How does a protein grip a surface that mixes oily and charged groups? On the target here, a response regulator from Saccharicrinis aurantiacus (possibly just one domain of it), tryptophans and isoleucines lie among acidic and basic side chains. A binder must cover the oily patches without burying a charge that has no partner. Ours is a nanobody, and both chains are numbered sequentially, without an antibody numbering scheme. Every structure and binding outcome below is computed, not measured.

The target sequence: MKKVLIVEDAMDSRVAMSKVLSKFNIEVLEAENGREAWDIIIKHHPHLILMDVHIPEIDGLDILKEMKAEWIETPVVMLSGDESTTIRESCFILGAKQFINKPIRANDLKNIVNEYI

The starting nanobody: QVQLVESGGGLVQPGGSLRLSCAASGFTLSTSAVGWYRQAPGKQRELVARFFDGDPPYYADSVKGRFTISGDNAKNTVYLQMNSLKPEDTAVYYCNAIELGSSSPISKDKYWGQGTQVTVSS

A model of the two together, with the target as the first chain:
Amino acid sequence: MKKVLIVEDAMDSRVAMSKVLSKFNIEVLEAENGREAWDIIIKHHPHLILMDVHIPEIDGLDILKEMKAEWIETPVVMLSGDESTTIRESCFILGAKQFINKPIRANDLKNIVNEYI
Amino acid sequence: QVQLVESGGGLVQPGGSLRLSCAASGFTLSTSAVGWYRQAPGKQRELVARFFDGDPPYYADSVKGRFTISGDNAKNTVYLQMNSLKPEDTAVYYCNAIELGSSSPISKDKYWGQGTQVTVSS
């Protein structure tokens, strides 16, 4: 069964995304900070990651950087509220597959799953 | 001093087997995620297997069913059993360890060995 990791510190957003994703034949993993996210990435090797740019402990850009350094090629879709063009470009340089402005919609999640799972 | 040392590489015919060892000194592998990577000449390094004690191992699709990763905490060592070897498995194999659950920045909690050559050729 394919695994999708949601990295989001806001509980309402995390629960909403998890509910939409639970309708697919996938296992949903959740992290509310960067340390949890990193541990899950290393231990469970998810097939897709949905990650907020700004999260506690370890920032999303730092996770992208470390994934690249460790040759972890799991597709990452970055989520952001009104972020600068510089942050968007940094995500892609560090290997993110997509960058989506929040709020993420159910149809966006369905399209992402269909593309990477 | 902190070290990871790989051993067990060599020359083997197609269909043969090798067992690689990754022994740690200066830190404990039982609290680390241990990965085996490989790099063929002119190619990027790739993760082939990762082990963390108590969790199911990860395997790359190219090695599933042929490679088995396992640990021996008493010897502070992780093994990669490689069966049904193919010429495309020819590479330098590297051991990598990432300590988990640390309060330190993630970029400082990782270690690499120097590699061991595996050559699969008739």
């Amino acid at each position: 069964m394919k695994k999708v990791l949601i990295v989001e510190d806001a509980m309402d957003s995390r629960v909403a995304m998890s509910k939409v994703l639970s309708k697919f034949n996938i296992e949903v993993l959740e992290a509310e900070n960067g340390r949890e996210a990193w541990d899950i990435i290393i231990k469970h090797h998810p097939h897709l990651i949905l990650m907020d740019v700004h999260i506690p402990e370890i920032d999303g850009l730092d996770i992208l950087k470390e994934m690249k350094a460790e040759w972890i090629e799991t597709p990452v879709v970055m989520l952001s509220g009104d972020e600068s063009t510089t942050i968007r470009e940094s995500c892609f340089i560090l290997g993110a597959k997509q960058f989506i402005n929040k709020p993420i919609r159910a149809n966006d999640l369905k399209n992402i799953v269909n593309e990477y799972i | 001093q902190v070290q990871l040392v790989e051993s067990g590489g060599g020359l083997v015919q197609p269909g043969g087997s090798l067992r690689l060892s990754c022994a740690a000194s200066g830190f404990t592998l039982s609290t680390s995620a241990v990965g085996w990577y490989r790099q063929a000449p002119g190619k990027q390094r790739e993760l082939v297997a990762r082990f963390f004690d108590g969790d199911p191992p990860y395997y790359a699709d190219s090695v599933k069913g042929r490679f088995t990763i396992s640990g021996d905490n008493a010897k502070n060592t992780v093994y990669l059993q490689m069966n049904s070897l193919k010429p495309e498995d020819t590479a330098v194999y590297y051991c990598n360890a990432i300590e988990l659950g640390s309060s330190s920045p993630i970029s400082k909690d990782k270690y690499w060995g120097q590699g061991t050559q595996v050559t699969v050729s008739s």

At the start, the binder's framework residues Y37, R45 and W112 lie against the target's W71. From CDR2, R50, F52 and Y58 meet the target's I42, K43 and H45, respectively. CDR3 stretches across the target's helices, with I98 and L100 on target I42, I106 on target W38, I58 and E66, and K110 pairing with target E66 and E70. This design is the first running best.

Will S32Y/D55V/G101Y/S104L let the binder engage the target more strongly? Yes, more strongly, the prediction says. In CDR3, G101 only grazes the target's D39, whereas Y101 rests on it, bonds to it through the backbone and hydrogen-bonds to target K43. In CDR2, V55 settles against that lysine, whose long carbon stem suits a nonpolar neighbor. L104 keeps the backbone bond to target R35, and position 32 in CDR1 stays out of contact. No mutation can be credited alone, and all four carry forward.

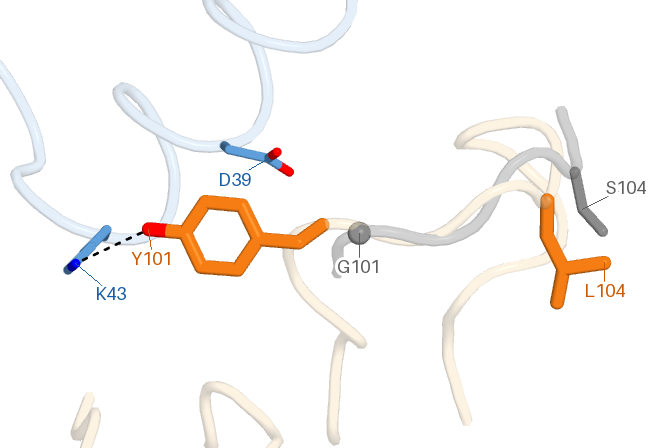
G101Y and S104L near target D39 and K43, with old side chains gray, new ones orange and target residues blue. The close-ups each come from a single predicted structure, whose polar contacts are dashed; the text counts only contacts that most of the models share.

Does the L100V/Y101F/S102Y/S107R variant lose or gain affinity relative to the running best? It is predicted to lose a great deal. No reliable pose emerges, so only the old contacts can guide us. Valine shortens the side chain lying on target I42 and K43, and phenylalanine lacks the hydroxyl available to bond with that lysine, but the cause remains open.

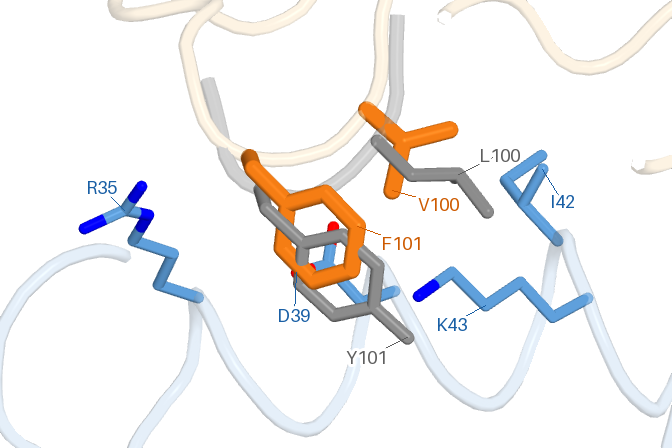
Y101F and L100V near target D39, I42 and K43.

How should V55L/L100V/Y101V/I106V be ranked against the running best? Far below it, by prediction, with no dependable placement. All four positions touch the target beforehand. Three valines in CDR3 remove bulk and add branching near the backbone, which may disturb the loop's shape.

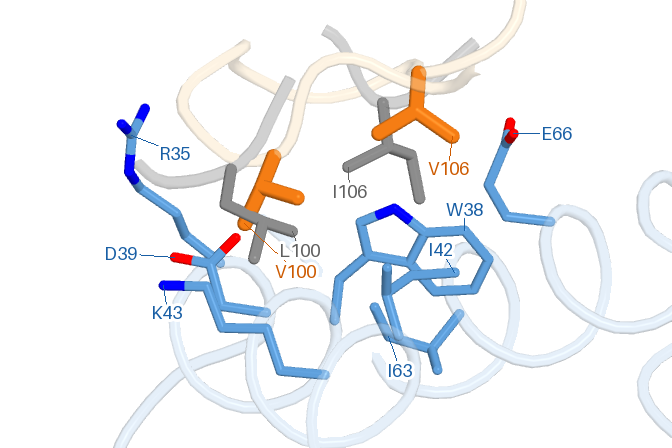
I106V and L100V near target W38, I42, K43 and E66.

Will R50G/F52W/L100H strengthen binding? No, it is predicted to be far weaker, and the model cannot dock it with confidence. Glycine strips away the CDR2 side chain resting on target I42, while histidine brings a polar ring to the same oily spot. Either could contribute, as could the larger ring at 52.

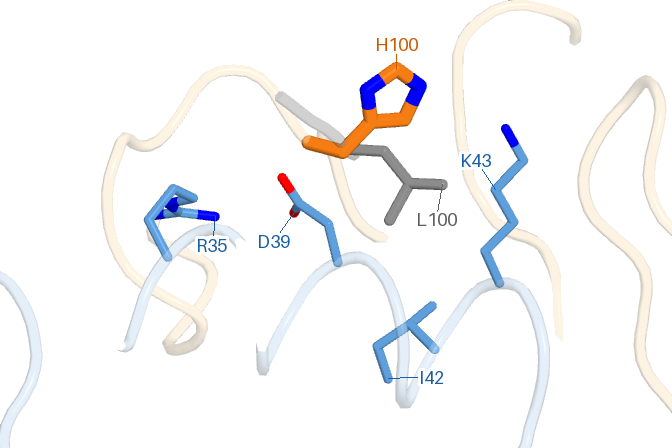
L100H near target D39, I42 and K43, with the variant overlaid on the earlier pose.

Is affinity lost or gained with F52W/I98V? The model expects a loss. W52 still lies on target K43, and V98 on target I42, so the contacts do not explain it. Valine may cover the isoleucine less fully, or tryptophan may fit less comfortably.

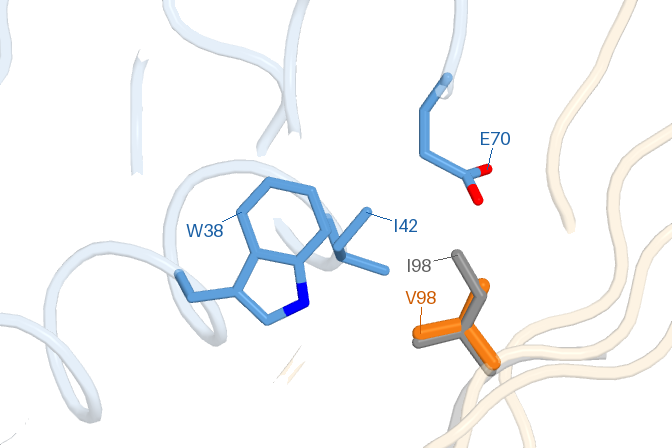
I98V near target W38, I42 and E70.

Where does R50L/I98V/D109P rank? Far below the running best in predicted binding, without a trustworthy pose. Two side chains on target I42 change together, and proline cannot form the salt bridge that D109, in CDR3, makes with target R35. It may also constrain the loop.

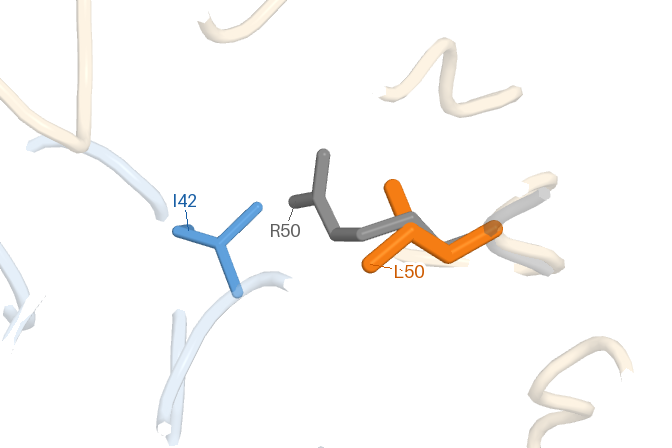
R50L near target I42, with the variant overlaid on the earlier pose.

Will V55I/Y58R/I98M/Y101H give a firmer hold? No, the predicted hold is much weaker and the binder's position uncertain. Arginine replaces the ring that lies on target H45, and flexible methionine replaces the isoleucine on target I42. With the neighbors of target K43 altered too, blame cannot be assigned.

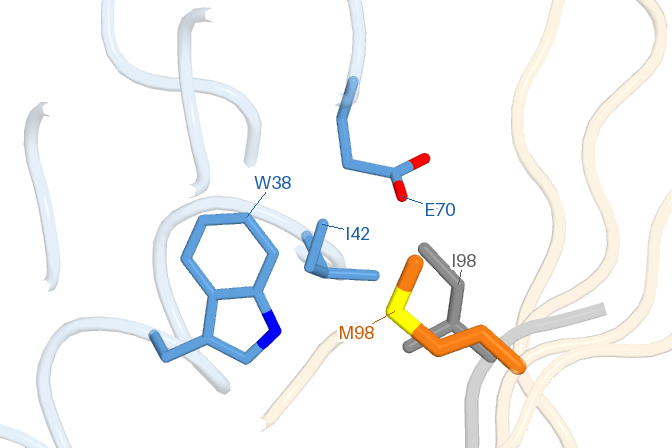
I98M near target W38, I42 and E70.

Does F52Y/Y101G lose or gain affinity? Neither, as predicted binding is about the same. Y52 rests on target K43 just as phenylalanine does. G101 gives up the ring's contacts but keeps the bond to target D39, which needs only backbone. The ring therefore seems dispensable in this setting, unless Y52 compensates. The running best stays as it is.

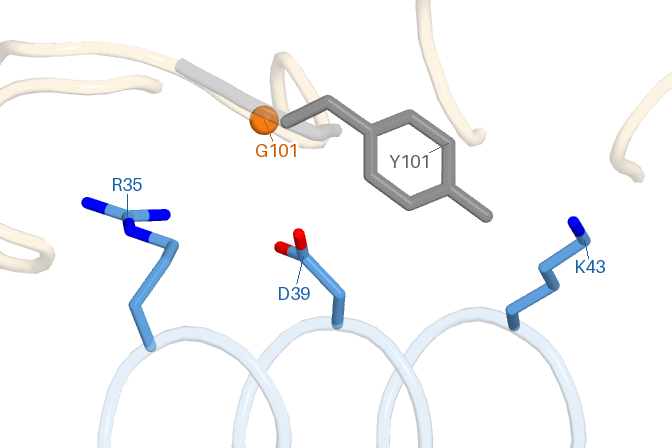
Y101G near target R35, D39 and K43.

How does Y58N/I106L compare with the running best? It is predicted to fall far below. N58 still touches target H45 and even adds a hydrogen bond to the backbone of target H44. L106 keeps target W38 and E66 but loses target I58. The new bond may be poor payment for a smaller side chain at 58 and an uncovered oily patch.

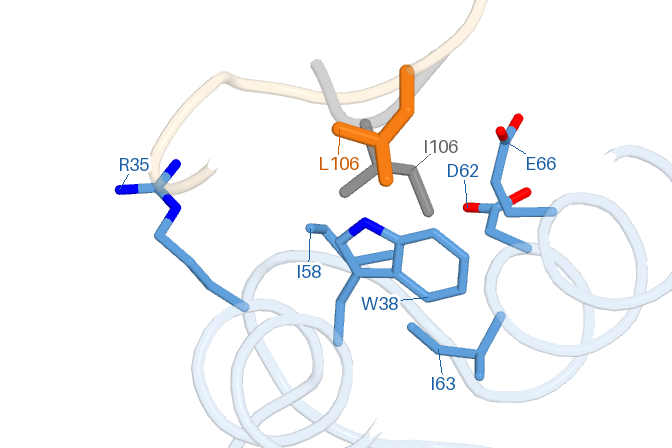
I106L near target W38, I58 and E66.

Will R50E/Y101A/S102Q/D109F let the binder engage more strongly? No, far less strongly in the model, which finds no convincing pose. Glutamate reverses the charge at 50, facing a target already rich in acids, and F109 cannot pair with target R35. Both are plausible costs, though neither is isolated.

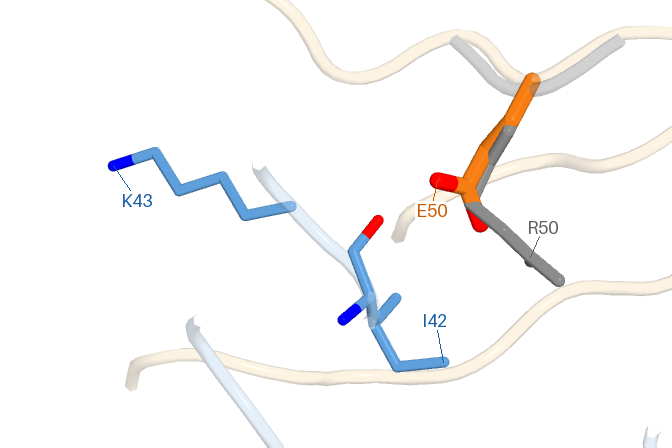
R50E near target I42 and K43, with the variant overlaid on the earlier pose.

Would L104Y/I106W cost affinity or add it? It costs affinity, according to the prediction. Neither large ring keeps steady contact, so the backbone bond to target R35 and the packing of I106 disappear. Binder I98 picks up target W38, but Y101 loses its bond to target K43, and D109 its salt bridge. The loop appears to shift to make room.

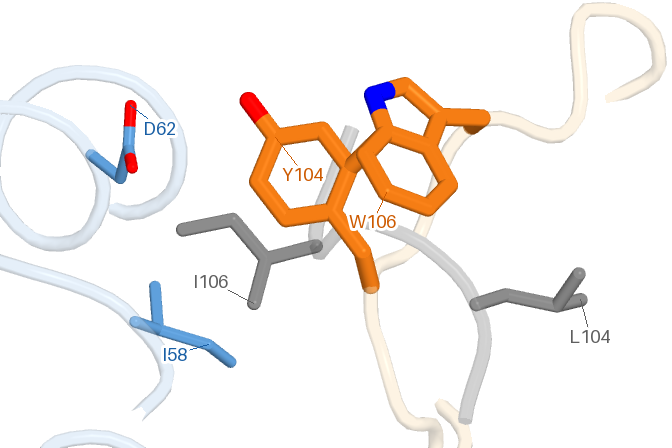
I106W and L104Y near target I58 and D62, with the earlier binder overlaid on the new pose.

How should P56E/L100A/D109N be ranked? Above the running best, by prediction. A100 only brushes the target residues that leucine packs against, yet binder A33 in CDR1 now reaches target I42, V55 reaches target H44, and Y101 lies on target K43. A smaller residue at 100 may let its neighbors settle closer. E56 in CDR2 merely skims target K3, and N109 gives up the salt bridge, which is evidently not essential here. All three mutations carry forward.

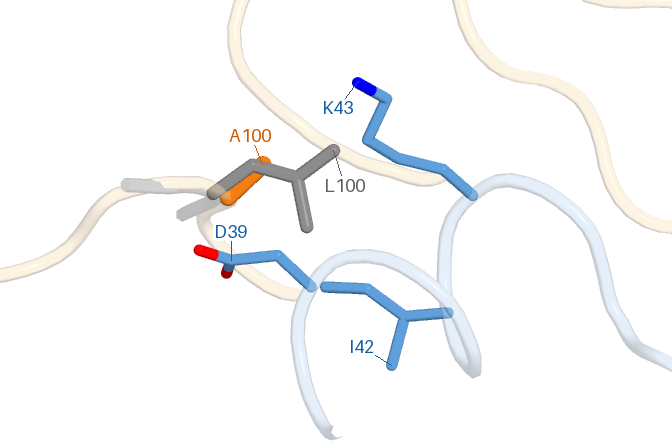
L100A near target D39, I42 and K43.

Will S103G/I106S tighten the grip? Yes, the predicted grip is stronger. S106 leaves the interface, and binder L104 takes over target W38, I58 and E66. Glycine, itself only lightly in contact, may give CDR3 the flexibility for this exchange. The patch stays covered, which seems to outweigh losing the backbone bonds to target R35 and the contact of V55 with target K43. Both mutations join the running best.

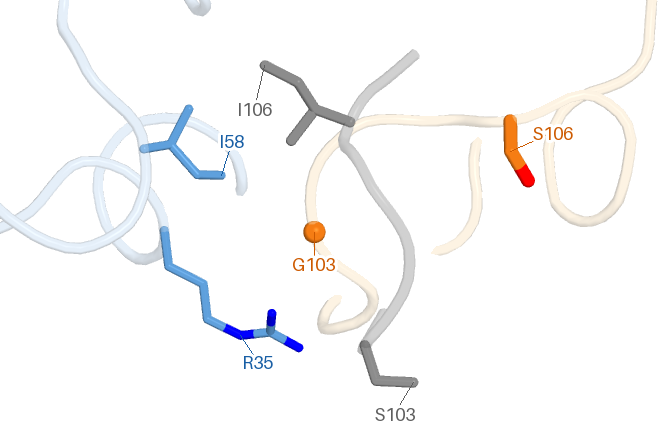
I106S and S103G near target R35 and I58, with the earlier binder overlaid on the new pose.

Does Y58W/G103T lose or gain affinity? It loses predicted affinity. W58 stays on target H45 and adds a hydrogen bond to it, while T103 no longer grazes target I58. The contacts explain little, though branched threonine may resist a bend that glycine allows.

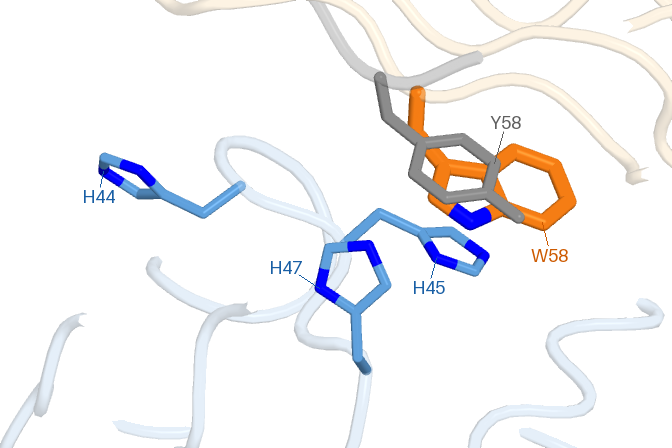
Y58W near target H44, H45 and H47.

Where does Y58W/A100N stand against the running best? Far below it in the prediction. W58 again rests on target H45, and N100 makes only glancing contact. Next door, Y101 loses its bonds to target D39 and K43 and its packing on the lysine, although K110 regains a salt bridge to target E66. A larger, polar residue at 100 may dislodge its neighbor, but W58 could share the blame.

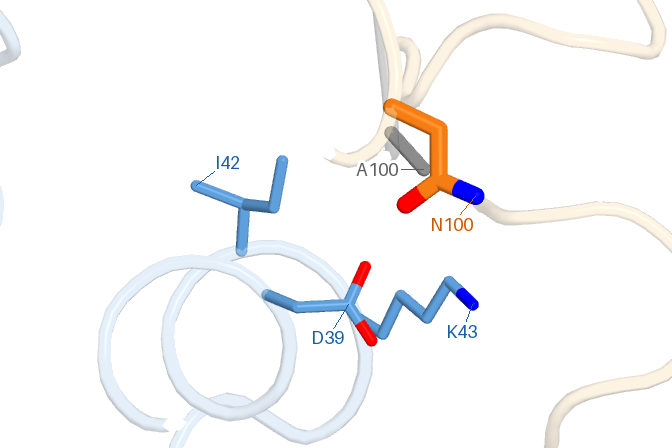
A100N near target D39, I42 and K43.

Will F52L/N96H/L104A make binding stronger? No, it is expected to be much weaker. L104 spans target W38, I58, D62 and E66, whereas alanine reaches only I58. L52 stays on target K43, H96 in CDR3 bonds to target E70, and binder P105 picks up target I58. Elsewhere, binder A33, L47 and V55 lose target I42, H45 and H44, respectively. Shrinking the leucine is a likely cost, though it is not tested alone.

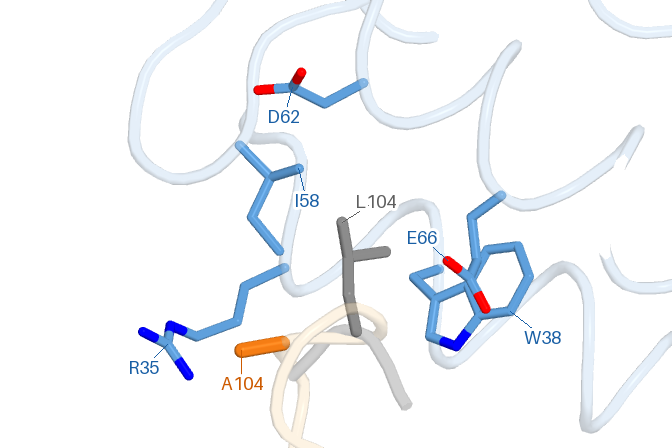
L104A near target W38, I58, D62 and E66.

Is affinity gained or lost with A33F/Y58R/G103S? Much is lost in the prediction, and no pose is reliable. Phenylalanine may crowd target I42 where alanine fits, arginine removes the ring on target H45, and serine may restrict CDR3 again.

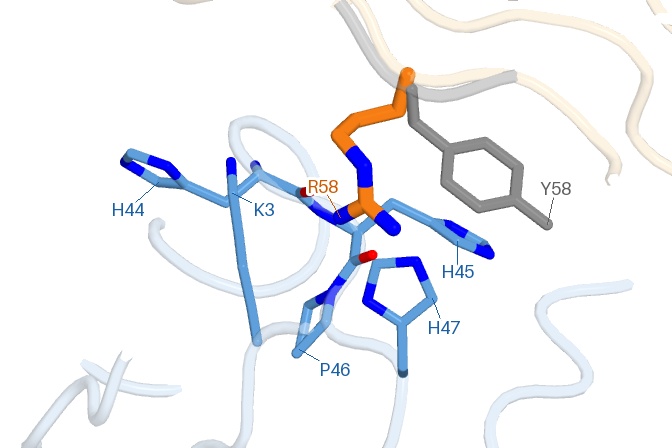
Y58R near target H44, H45 and H47, with the variant overlaid on the earlier pose.

How should R50K/F52I/Y58F/K110S be ranked? Far below the running best, with a predicted placement too uncertain to read. R50K and Y58F look mild, but both alter side chains on target H45. Meanwhile I52 removes the ring on target K43, and S110 cannot form the salt bridge to target E70.

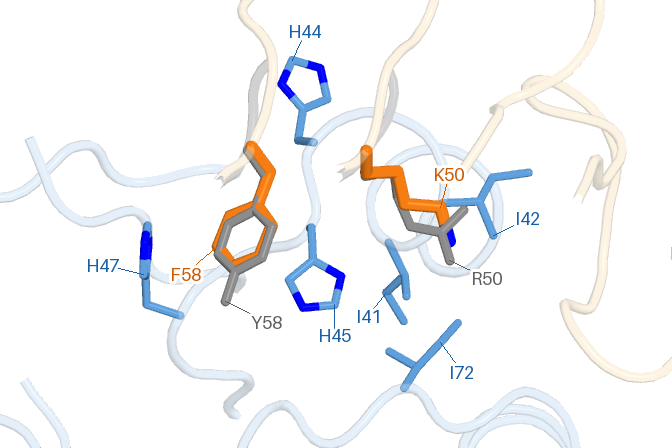
R50K and Y58F near target I42, H44 and H45, with the variant overlaid on the earlier pose.

Will A100L/Y101G let the binder engage more strongly? No, less strongly, the model predicts. L100 packs against target D39, I42 and K43, but binder A33 and I98 both lose I42. G101 keeps only its backbone bond to target D39. Since glycine is tolerated earlier alongside F52Y, the leucine may be propping the surfaces apart, although the missing ring could matter more now.

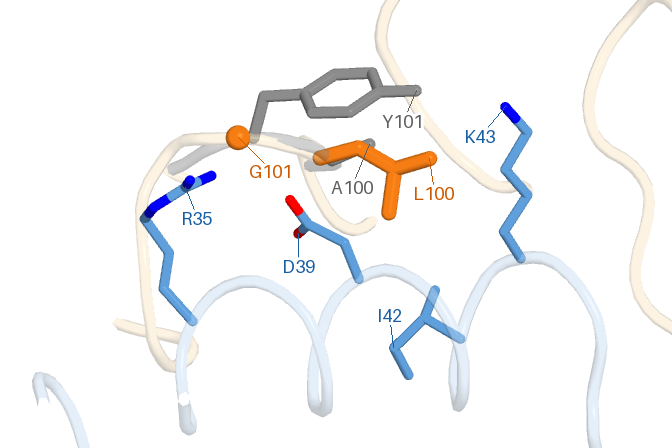
Y101G and A100L near target D39, I42 and K43.

The overall best is therefore the running best, carrying S32Y/D55V/P56E/L100A/G101Y/S103G/S104L/I106S/D109N. It is predicted to bind far better than the start, with a confidently modelled interface.

Its sequence: QVQLVESGGGLVQPGGSLRLSCAASGFTLSTYAVGWYRQAPGKQRELVARFFDGVEPYYADSVKGRFTISGDNAKNTVYLQMNSLKPEDTAVYYCNAIEAYSGLPSSKNKYWGQGTQVTVSS

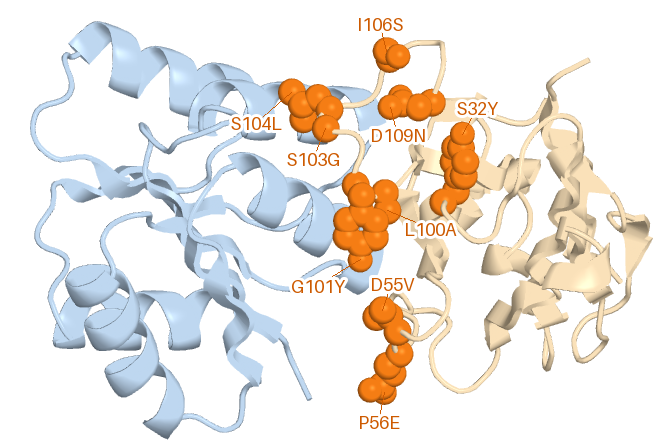
The whole final complex, with the target pale blue, the binder pale orange and side chains that differ from the start as orange spheres.

What does this target want from a binder? The predictions favor close nonpolar cover of its exposed oily groups. Target I42 is enclosed by binder A33, I98 and R50, with a small alanine at 100 apparently leaving them room. The patch around target W38 and I58 suits a medium aliphatic side chain, supplied by binder L104 with help from P105, in a loop with glycine at 103 and serine at 106. Target W71 lies against the framework's Y37, R45 and W112, which no variant tests.

Around the charged and polar groups, the predictions favor rings: phenylalanine or perhaps tyrosine at binder 52 and tyrosine at 101 beside target K43, and tyrosine at 58 on target H45. Binder V55 covers target H44, the backbone at 101 bonds to target D39, and K110 pairs with target E70, while bonds to target R35 appear expendable.

The predictions discourage replacing binder R50, I98 or Y58, putting a larger residue at 100, shrinking L104, or placing bulky rings at 104 and 106 together, although each warning comes from variants with several mutations. They also suggest that an extra hydrogen bond is a poor trade for a close fit.